A nanobody sits against its target, a DUF3127 domain-containing protein from Bacteroidota.

Target: MEVTGKIAHILPTVEGQGKNGPWKKQQVVVEYGDKYPKMACFTLWGDLILEDEGLAGETVEVSFDLESRENNGRWFTDAKAWKFKVL

Starting nanobody: QVQLQESGGGLVQAGGSLRLSCAASERTKFLLAMGWFRQGPGKEREFAAAIILSNSGIYYADSVKGRFTISRDNDKNTVYLQMNSLKPDDTAVYYCAAADYVYNSSQTSPEDYDYWGQGTQVTVSS

Structure prediction before any mutation:
């Protein structure tokens, strides 16, 4: 799945320790849509992490998968990016 | 379009050092990855080193690990390859490559890059 839009927010990197060693992730918010703009929040991992600045406001294409998890009868969806391109 | 210009190739004796440079033209776009590939006589083009410009991640081929160092300038328009302890087997045309995209996996194949330099010859005499 792909979304094209402008980077609205580059959120700070979040770090932790997992079973497979340290990990980093980051949320990036993209504004998309013509007449009624919408915000989509993507989760970026590994080589996709954007170290601060420079890219805010740039038009990008985000390739992602939707991945959902259930917790006590409620479903939570994550948009996981797997490719990031500046247009 | 992005244009890449390599420099720093030449002839050096085994055990010697060379530093390659690759400058990207300021024509259009942010680059998110840059790397070095090489093609020896009668061989296919192979990965040597890459840097992810958006976060400074660095990757090396096993054959050059510990001898080669990739780096970049503060402007993110030039990358360097410091090549130490050179061997005759390092003789190749070295190509700079760049992309305006990154993947969530390592970017070590030629197919992962859209922009290429013309190459610079490195010859290591025994």
């Amino acid at each position: 799945m792909e979304v094209t839009g402008k980077i609205a927010h580059i959120l700070p990197t979040v770090e932790g320790q997992g079973k497979n060693g340290p990990w980093k992730k980051q949320q990036v918010v993209v504004e998309y849509g013509d007449k009624y703009p919408k915000m989509a929040c993507f989760t970026l991992w590994g080589d996709l992490i954007l170290e601060d600045e420079g890219l805010a406001g740039e038009t990008v294409e985000v390739s992602f998968d939707l991945e959902s998890r259930e917790n006590n009868g409620r479903w939570f969806t994550d948009a996981k990016a797997w490719k990031f391109k500046v247009l | 379009q992005v244009q890449l210009q390599e420099s720093g190739g030449g002839l050096v004796q085994a055990g010697g050092s060379l530093r390659l440079s690759c400058a990207a033209s300021e024509r259009t776009k942010f680059l998110l990855a840059m790397g070095w590939f090489r093609q020896g006589p009668g061989k296919e083009r192979e990965f040597a080193a890459a840097i992810i410009l958006s976060n400074s991640g660095i990757y090396y081929a096993d054959s050059v690990k510990g001898r080669f160092t990739i780096s970049r300038d503060n402007d993110k328009n030039t990358v360097y390859l410091q090549m130490n302890s050179l061997k005759p087997d390092d003789t190749a045309v070295y190509y700079c490559a760049a992309a305006d995209y990154v993947y969530n996996s390592s970017q070590t194949s030629p197919e992962d890059y859209d922009y290429w330099g013309q190459g610079t010859q490195v010859t290591v005499s025994s």

Numbering runs sequentially along each chain, without an antibody scheme. The binder's CDR3 lies along a target strand: Asp100, Val102 and Asn104 form backbone hydrogen bonds with target Val86, Phe84 and Trp82, respectively. CDR2 meets the target loop around Asp47 and Glu51. In CDR1, Phe30 and Leu32 cover a largely nonpolar patch around target Val86.

All structures and binding effects here come from computation, not experiment. Each step makes swaps in the baseline, the best design so far.

## Step 1

Which way does affinity move with I52N/D100W?

Prediction: sharply downward. In the baseline, Ile52 rests on target Asp47, and Asp100 lies against target Lys85. One swap makes a nonpolar side chain polar, and the other adds a bulky ring at the strand pairing. The variant has no reliable pose, so the cause is unclear.

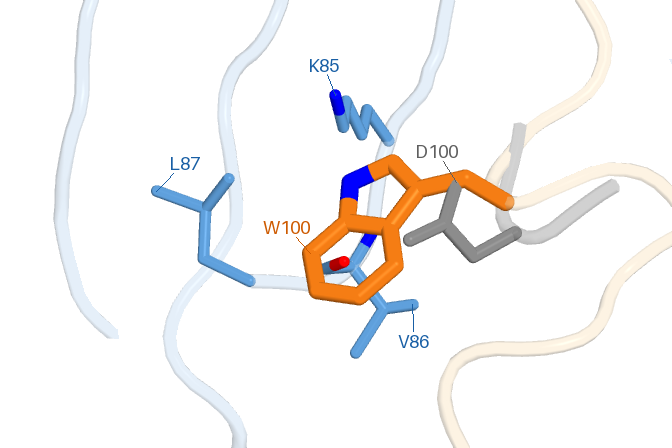
D100W overlaid on the baseline pose near Lys85, Val86 and Leu87, with the old side chain gray, the new one orange and target residues blue. Here and below, any dashes link polar atoms that lie close in one sampled model; the discussion ignores those that don't recur across predictions.

## Step 2

Is F30H/S56N a stronger binder than the baseline, or a weaker one?

Prediction: neither; it is about equivalent. His30 keeps phenylalanine's contacts with target Leu55 and Val86 but loses Gly54 and Glu58, so a smaller, more polar ring seems tolerable. Binder position 56 has no lasting contact either way. The baseline stays.

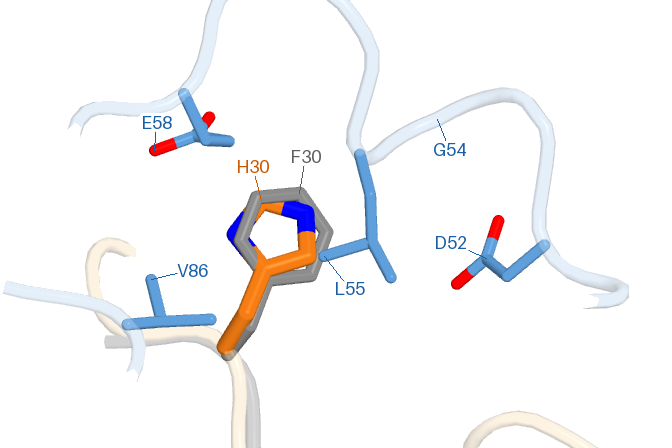
F30H beside target Gly54, Leu55, Glu58 and Val86.

## Step 3

Suppose we can afford only variants that improve binding. Does S54M/N55A qualify?

Prediction: no, binding goes down. Met54 only grazes target Glu51, losing serine's backbone hydrogen bond. Ala55 lacks the amide with which asparagine bonds to the target backbone at Gly46, Asp47 and Ile49. Losing these anchors plausibly loosens CDR2, and binder Asp100 also leaves target Lys85.

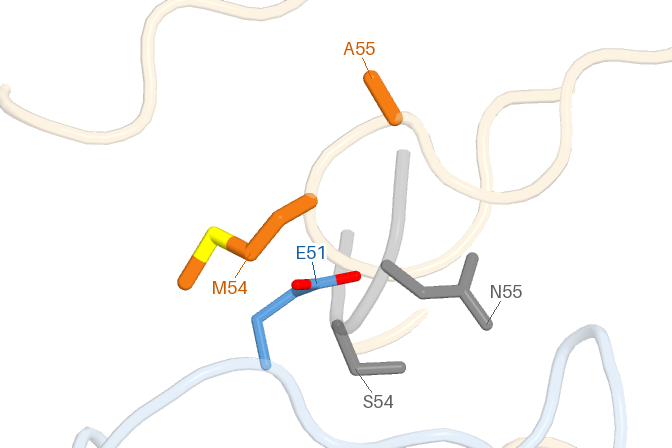
S54M/N55A near target Glu51, with the old binder overlaid on the new pose.

## Step 4

Is V102E/S105N neutral for binding?

Prediction: no, it is highly detrimental, and no dependable pose emerges. Val102 normally packs against target Leu48, while Ser105 just brushes target Asp47. Glutamate would put a negative charge against a hydrocarbon side chain and near an acidic loop, a likely but unproven culprit.

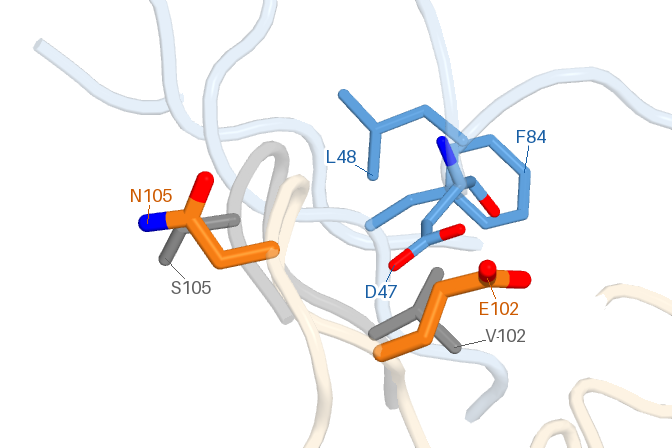
V102E/S105N overlaid on the baseline pose near target Asp47, Leu48 and Phe84.

## Step 5

Weaker or stronger: the binder with N55R/Y59F?

Prediction: weaker. Arg55 still touches target Glu51 but makes none of asparagine's backbone bonds. Phe59, lacking tyrosine's hydroxyl, loses the hydrogen bond to target Asp47, and binder Ile52 loses contact there too. Extra positive charge apparently cannot replace well-placed hydrogen bonds.

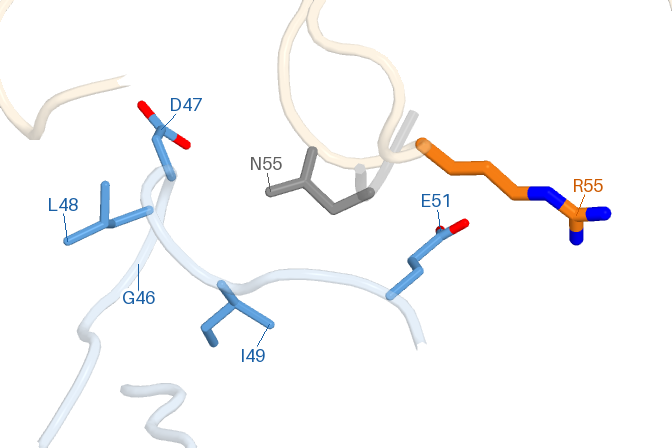
N55R beside target Gly46, Asp47, Ile49 and Glu51.

## Step 6

Where does D100S/N104A take the affinity?

Prediction: downward. Both positions keep their backbone bonds, and Ala104 still touches target Leu48 and Trp82, but the short Ser100 misses target Lys85. Binder Phe30 also leaves target Leu55. These losses may outweigh a new salt bridge from binder Lys29 to target Glu58.

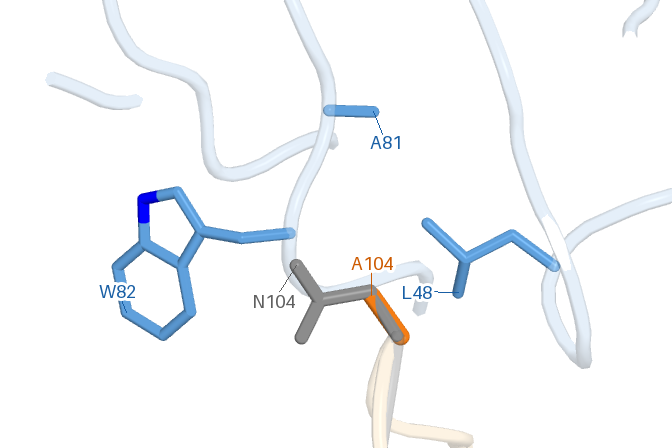
N104A beside target Leu48, Ala81 and Trp82.

## Step 7

Which better describes F30I/I52H/D100L, stronger or weaker?

Prediction: much weaker, with no trustworthy pose. The swaps remove the ring covering target Leu55 and Val86, put a polar ring where isoleucine meets target Asp47, and place a nonpolar side chain by target Lys85. Their effects cannot be separated.

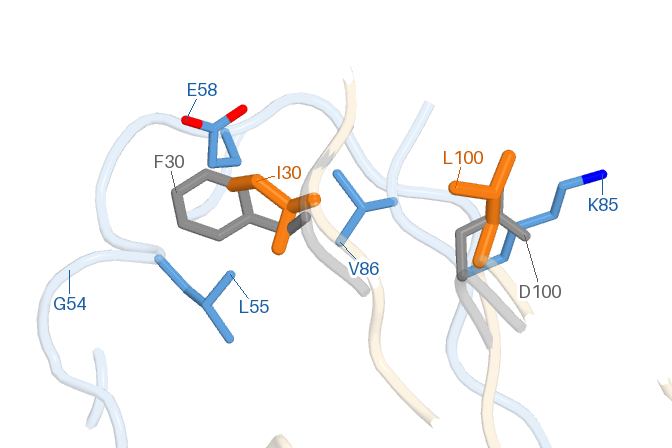
F30I/D100L near target Gly54, Leu55, Glu58, Lys85 and Val86.

## Step 8

Does D100N/Y103L earn a place on a budget reserved for improvements?

Prediction: yes, binding goes up. Asn100 keeps aspartate's contacts and adds a hydrogen bond to the backbone of target Val86; an amide can donate a hydrogen where a carboxylate cannot. Leu103 retains target Lys83 but gives up Trp82, and binder Ile52 slips off target Asp47. The added bond may explain the gain, though neither swap is tested alone. Both enter the baseline.

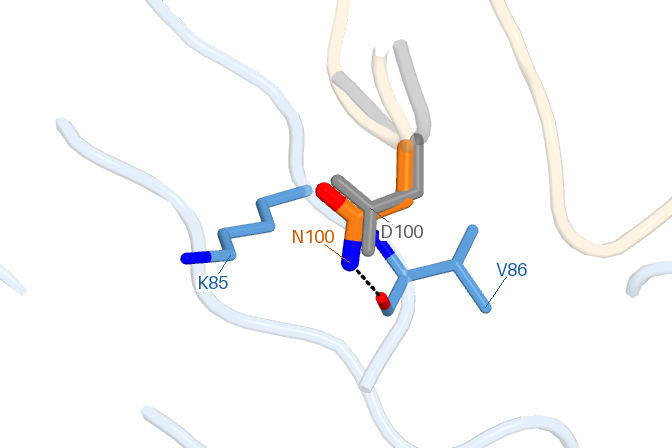
D100N beside target Lys85 and Val86.

## Step 9

Does I58T/L103Y/N104G leave binding unchanged?

Prediction: no, it is detrimental. Binder position 58 makes no steady contact either way, and Tyr103 regains target Trp82. Gly104 keeps its backbone bond but has no side chain to cover target Leu48 and Trp82. That lost packing may be the cost, despite a new hydrogen bond from binder Ser56 to target Asp52.

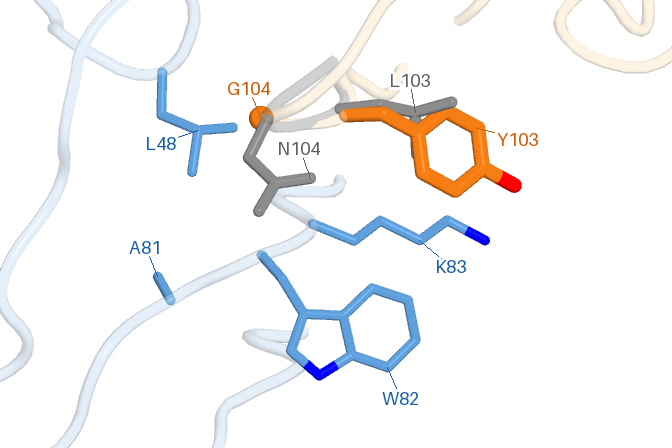
L103Y/N104G near target Leu48, Trp82 and Lys83.

## Step 10

Is the binder with L32G/N104Y weaker or stronger?

Prediction: far weaker, without a credible pose. Gly32 removes the leucine that packs against target Phe84 and Val86. Tyr104 brings a large ring to asparagine's spot by target Leu48 and Trp82. A gap at one site or crowding at the other could be responsible.

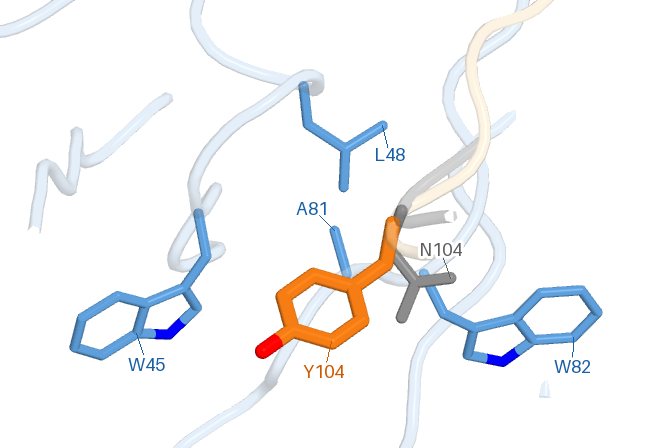
N104Y beside target Trp45, Leu48 and Trp82.

## Step 11

In which direction does F30L/S54F shift affinity?

Prediction: steeply downward. Leu30 packs against target Val86, which phenylalanine only grazes in this baseline. Phe54 reaches target Leu50 but forfeits serine's backbone bond to target Glu51, and binder Leu32 loses target Phe84. The new nonpolar contacts seem poor compensation.

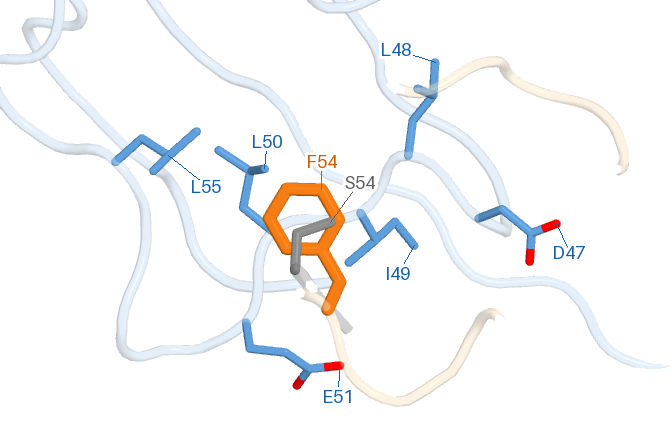
S54F near target Leu50, Glu51 and Leu55.

## Step 12

Would you call Y59R/N104L/Q107R a stronger binder or a weaker one?

Prediction: a stronger one. Arg59 replaces tyrosine's hydrogen bond to target Asp47 with a salt bridge. Leu104 keeps the backbone bond and extends its packing from target Leu48 and Trp82 to Trp45. Position 107 has no steady contact before or after. Elsewhere, binder Arg27 engages target Glu58 and Leu87, and binder Lys29 meets target Asp52. Charge pairing and fuller nonpolar packing may both help, and all three swaps join the baseline.

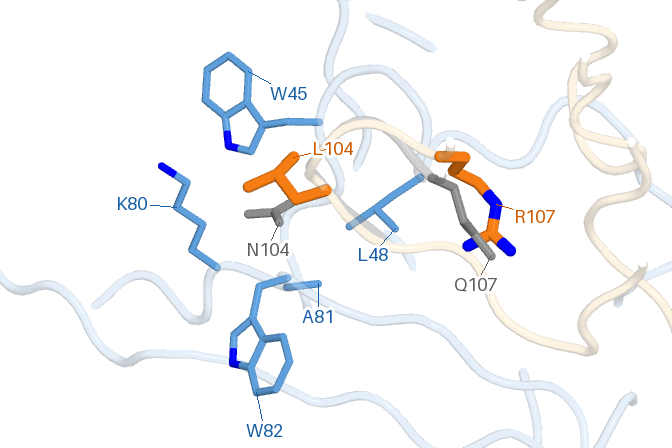
N104L/Q107R near target Trp45, Leu48, Lys80 and Trp82.

## Step 13

If only gains are worth paying for, does I52V/N100F qualify?

Prediction: no, binding falls sharply, and the pose is unresolved. Val52 shortens a side chain that again touches target Asp47. Phe100 lacks the amide that bonds to target Val86. As in steps 1 and 7, binder positions 52 and 100 change together, so neither can take the blame alone.

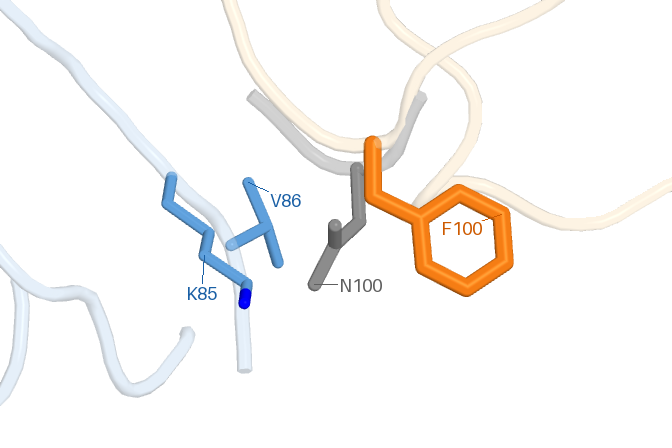
N100F beside target Lys85 and Val86.

## Step 14

Is S56N/L103V a neutral change?

Prediction: no, it is beneficial. Binder position 56 still has no steady partner, and Val103 touches target Lys83 just as leucine does, so the contacts do not explain the gain. Valine's general preference for strands might contribute. Both swaps are carried forward.

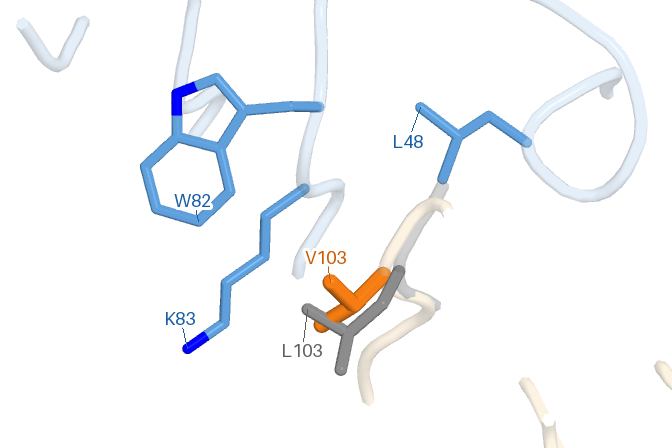
L103V near target Leu48, Trp82 and Lys83.

## Step 15

Stronger or weaker with S54G/L104M?

Prediction: much weaker. Ser54 now has backbone bonds to target Glu51 and Asp52, and glycine keeps only the first. Met104 retains leucine's partners. Binder Asn55 gains a bond to target Gly46, but binder Arg27 and Lys29 lose the contacts acquired in step 12. Two more flexible residues may hold the loops less firmly.

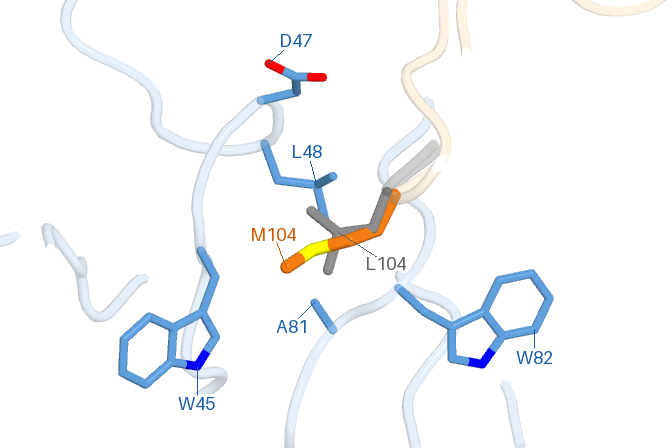
L104M beside target Trp45, Leu48 and Trp82.

## Step 16

Does affinity rise or fall with S54Q/N100S?

Prediction: it falls a long way. Gln54 still bonds to target Glu51 and Asp52 and adds packing on Leu50 and Leu55. Ser100, however, loses target Lys85 and the extra bond to Val86. Binder Arg27 and Lys29 again lose their step 12 contacts. New links from binder Lys29 to target Glu58 and binder Asn55 to target Gly46 apparently do not compensate.

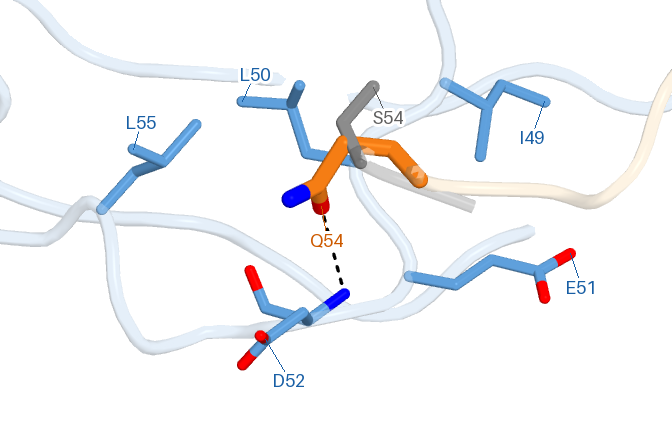
S54Q near target Leu50, Glu51, Asp52 and Leu55.

## Step 17

Which fits L32N/R59Q better, stronger binder or weaker?

Prediction: far weaker, with no reliable pose. Asn32 puts a polar group where leucine meets target Phe84 and Val86, and Gln59 removes the charge paired with target Asp47. Either could be costly.

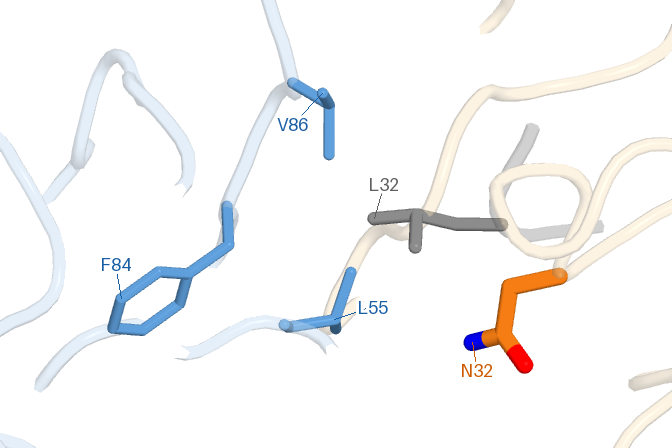
L32N near target Leu55, Phe84 and Val86.

## What this target wants

The best design comes from step 14 and is predicted to bind far better than the start, with a confidently modelled interface. It carries S56N/Y59R/D100N/Y103V/N104L/Q107R.

Final nanobody: QVQLQESGGGLVQAGGSLRLSCAASERTKFLLAMGWFRQGPGKEREFAAAIILSNNGIRYADSVKGRFTISRDNDKNTVYLQMNSLKPDDTAVYYCAAANYVVLSSRTSPEDYDYWGQGTQVTVSS

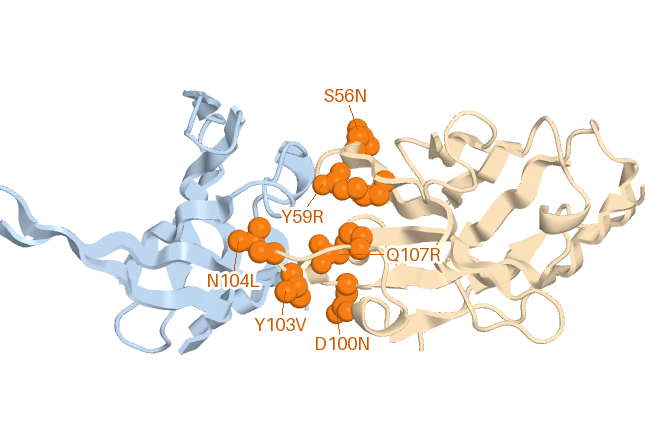
The final complex, with the target pale blue, the binder pale orange and side chains that differ from the start as orange spheres.

Because swaps come in groups, preferences at single positions are inferences. The predictions favor a CDR3 paired with the target strand through binder positions 100, 102 and 104. That means asparagine at 100 to bond with target Val86, valines at 102 and 103, and leucine at 104 against target Trp45, Leu48 and Trp82. Binder Tyr101 lies against target Lys83 and Lys85, while Phe30 and Leu32 supply nonpolar cover around target Val86.

At the target's acidic loop, the predictions favor keeping binder Ile52, Ser54 and Asn55, the last two for their bonds to the target backbone. They also favor well-placed positive charges: in the final model, binder Arg59 and Arg107 pair with target Asp47, Arg27 with target Glu58, and Lys29 with target Asp52.

The predictions argue against variants with glycine or a polar residue at binder position 32, replacements at 52, 54 or 55, serine or bulky nonpolar groups at 100, an acid at 102, and tiny, aromatic or methionine residues at 104.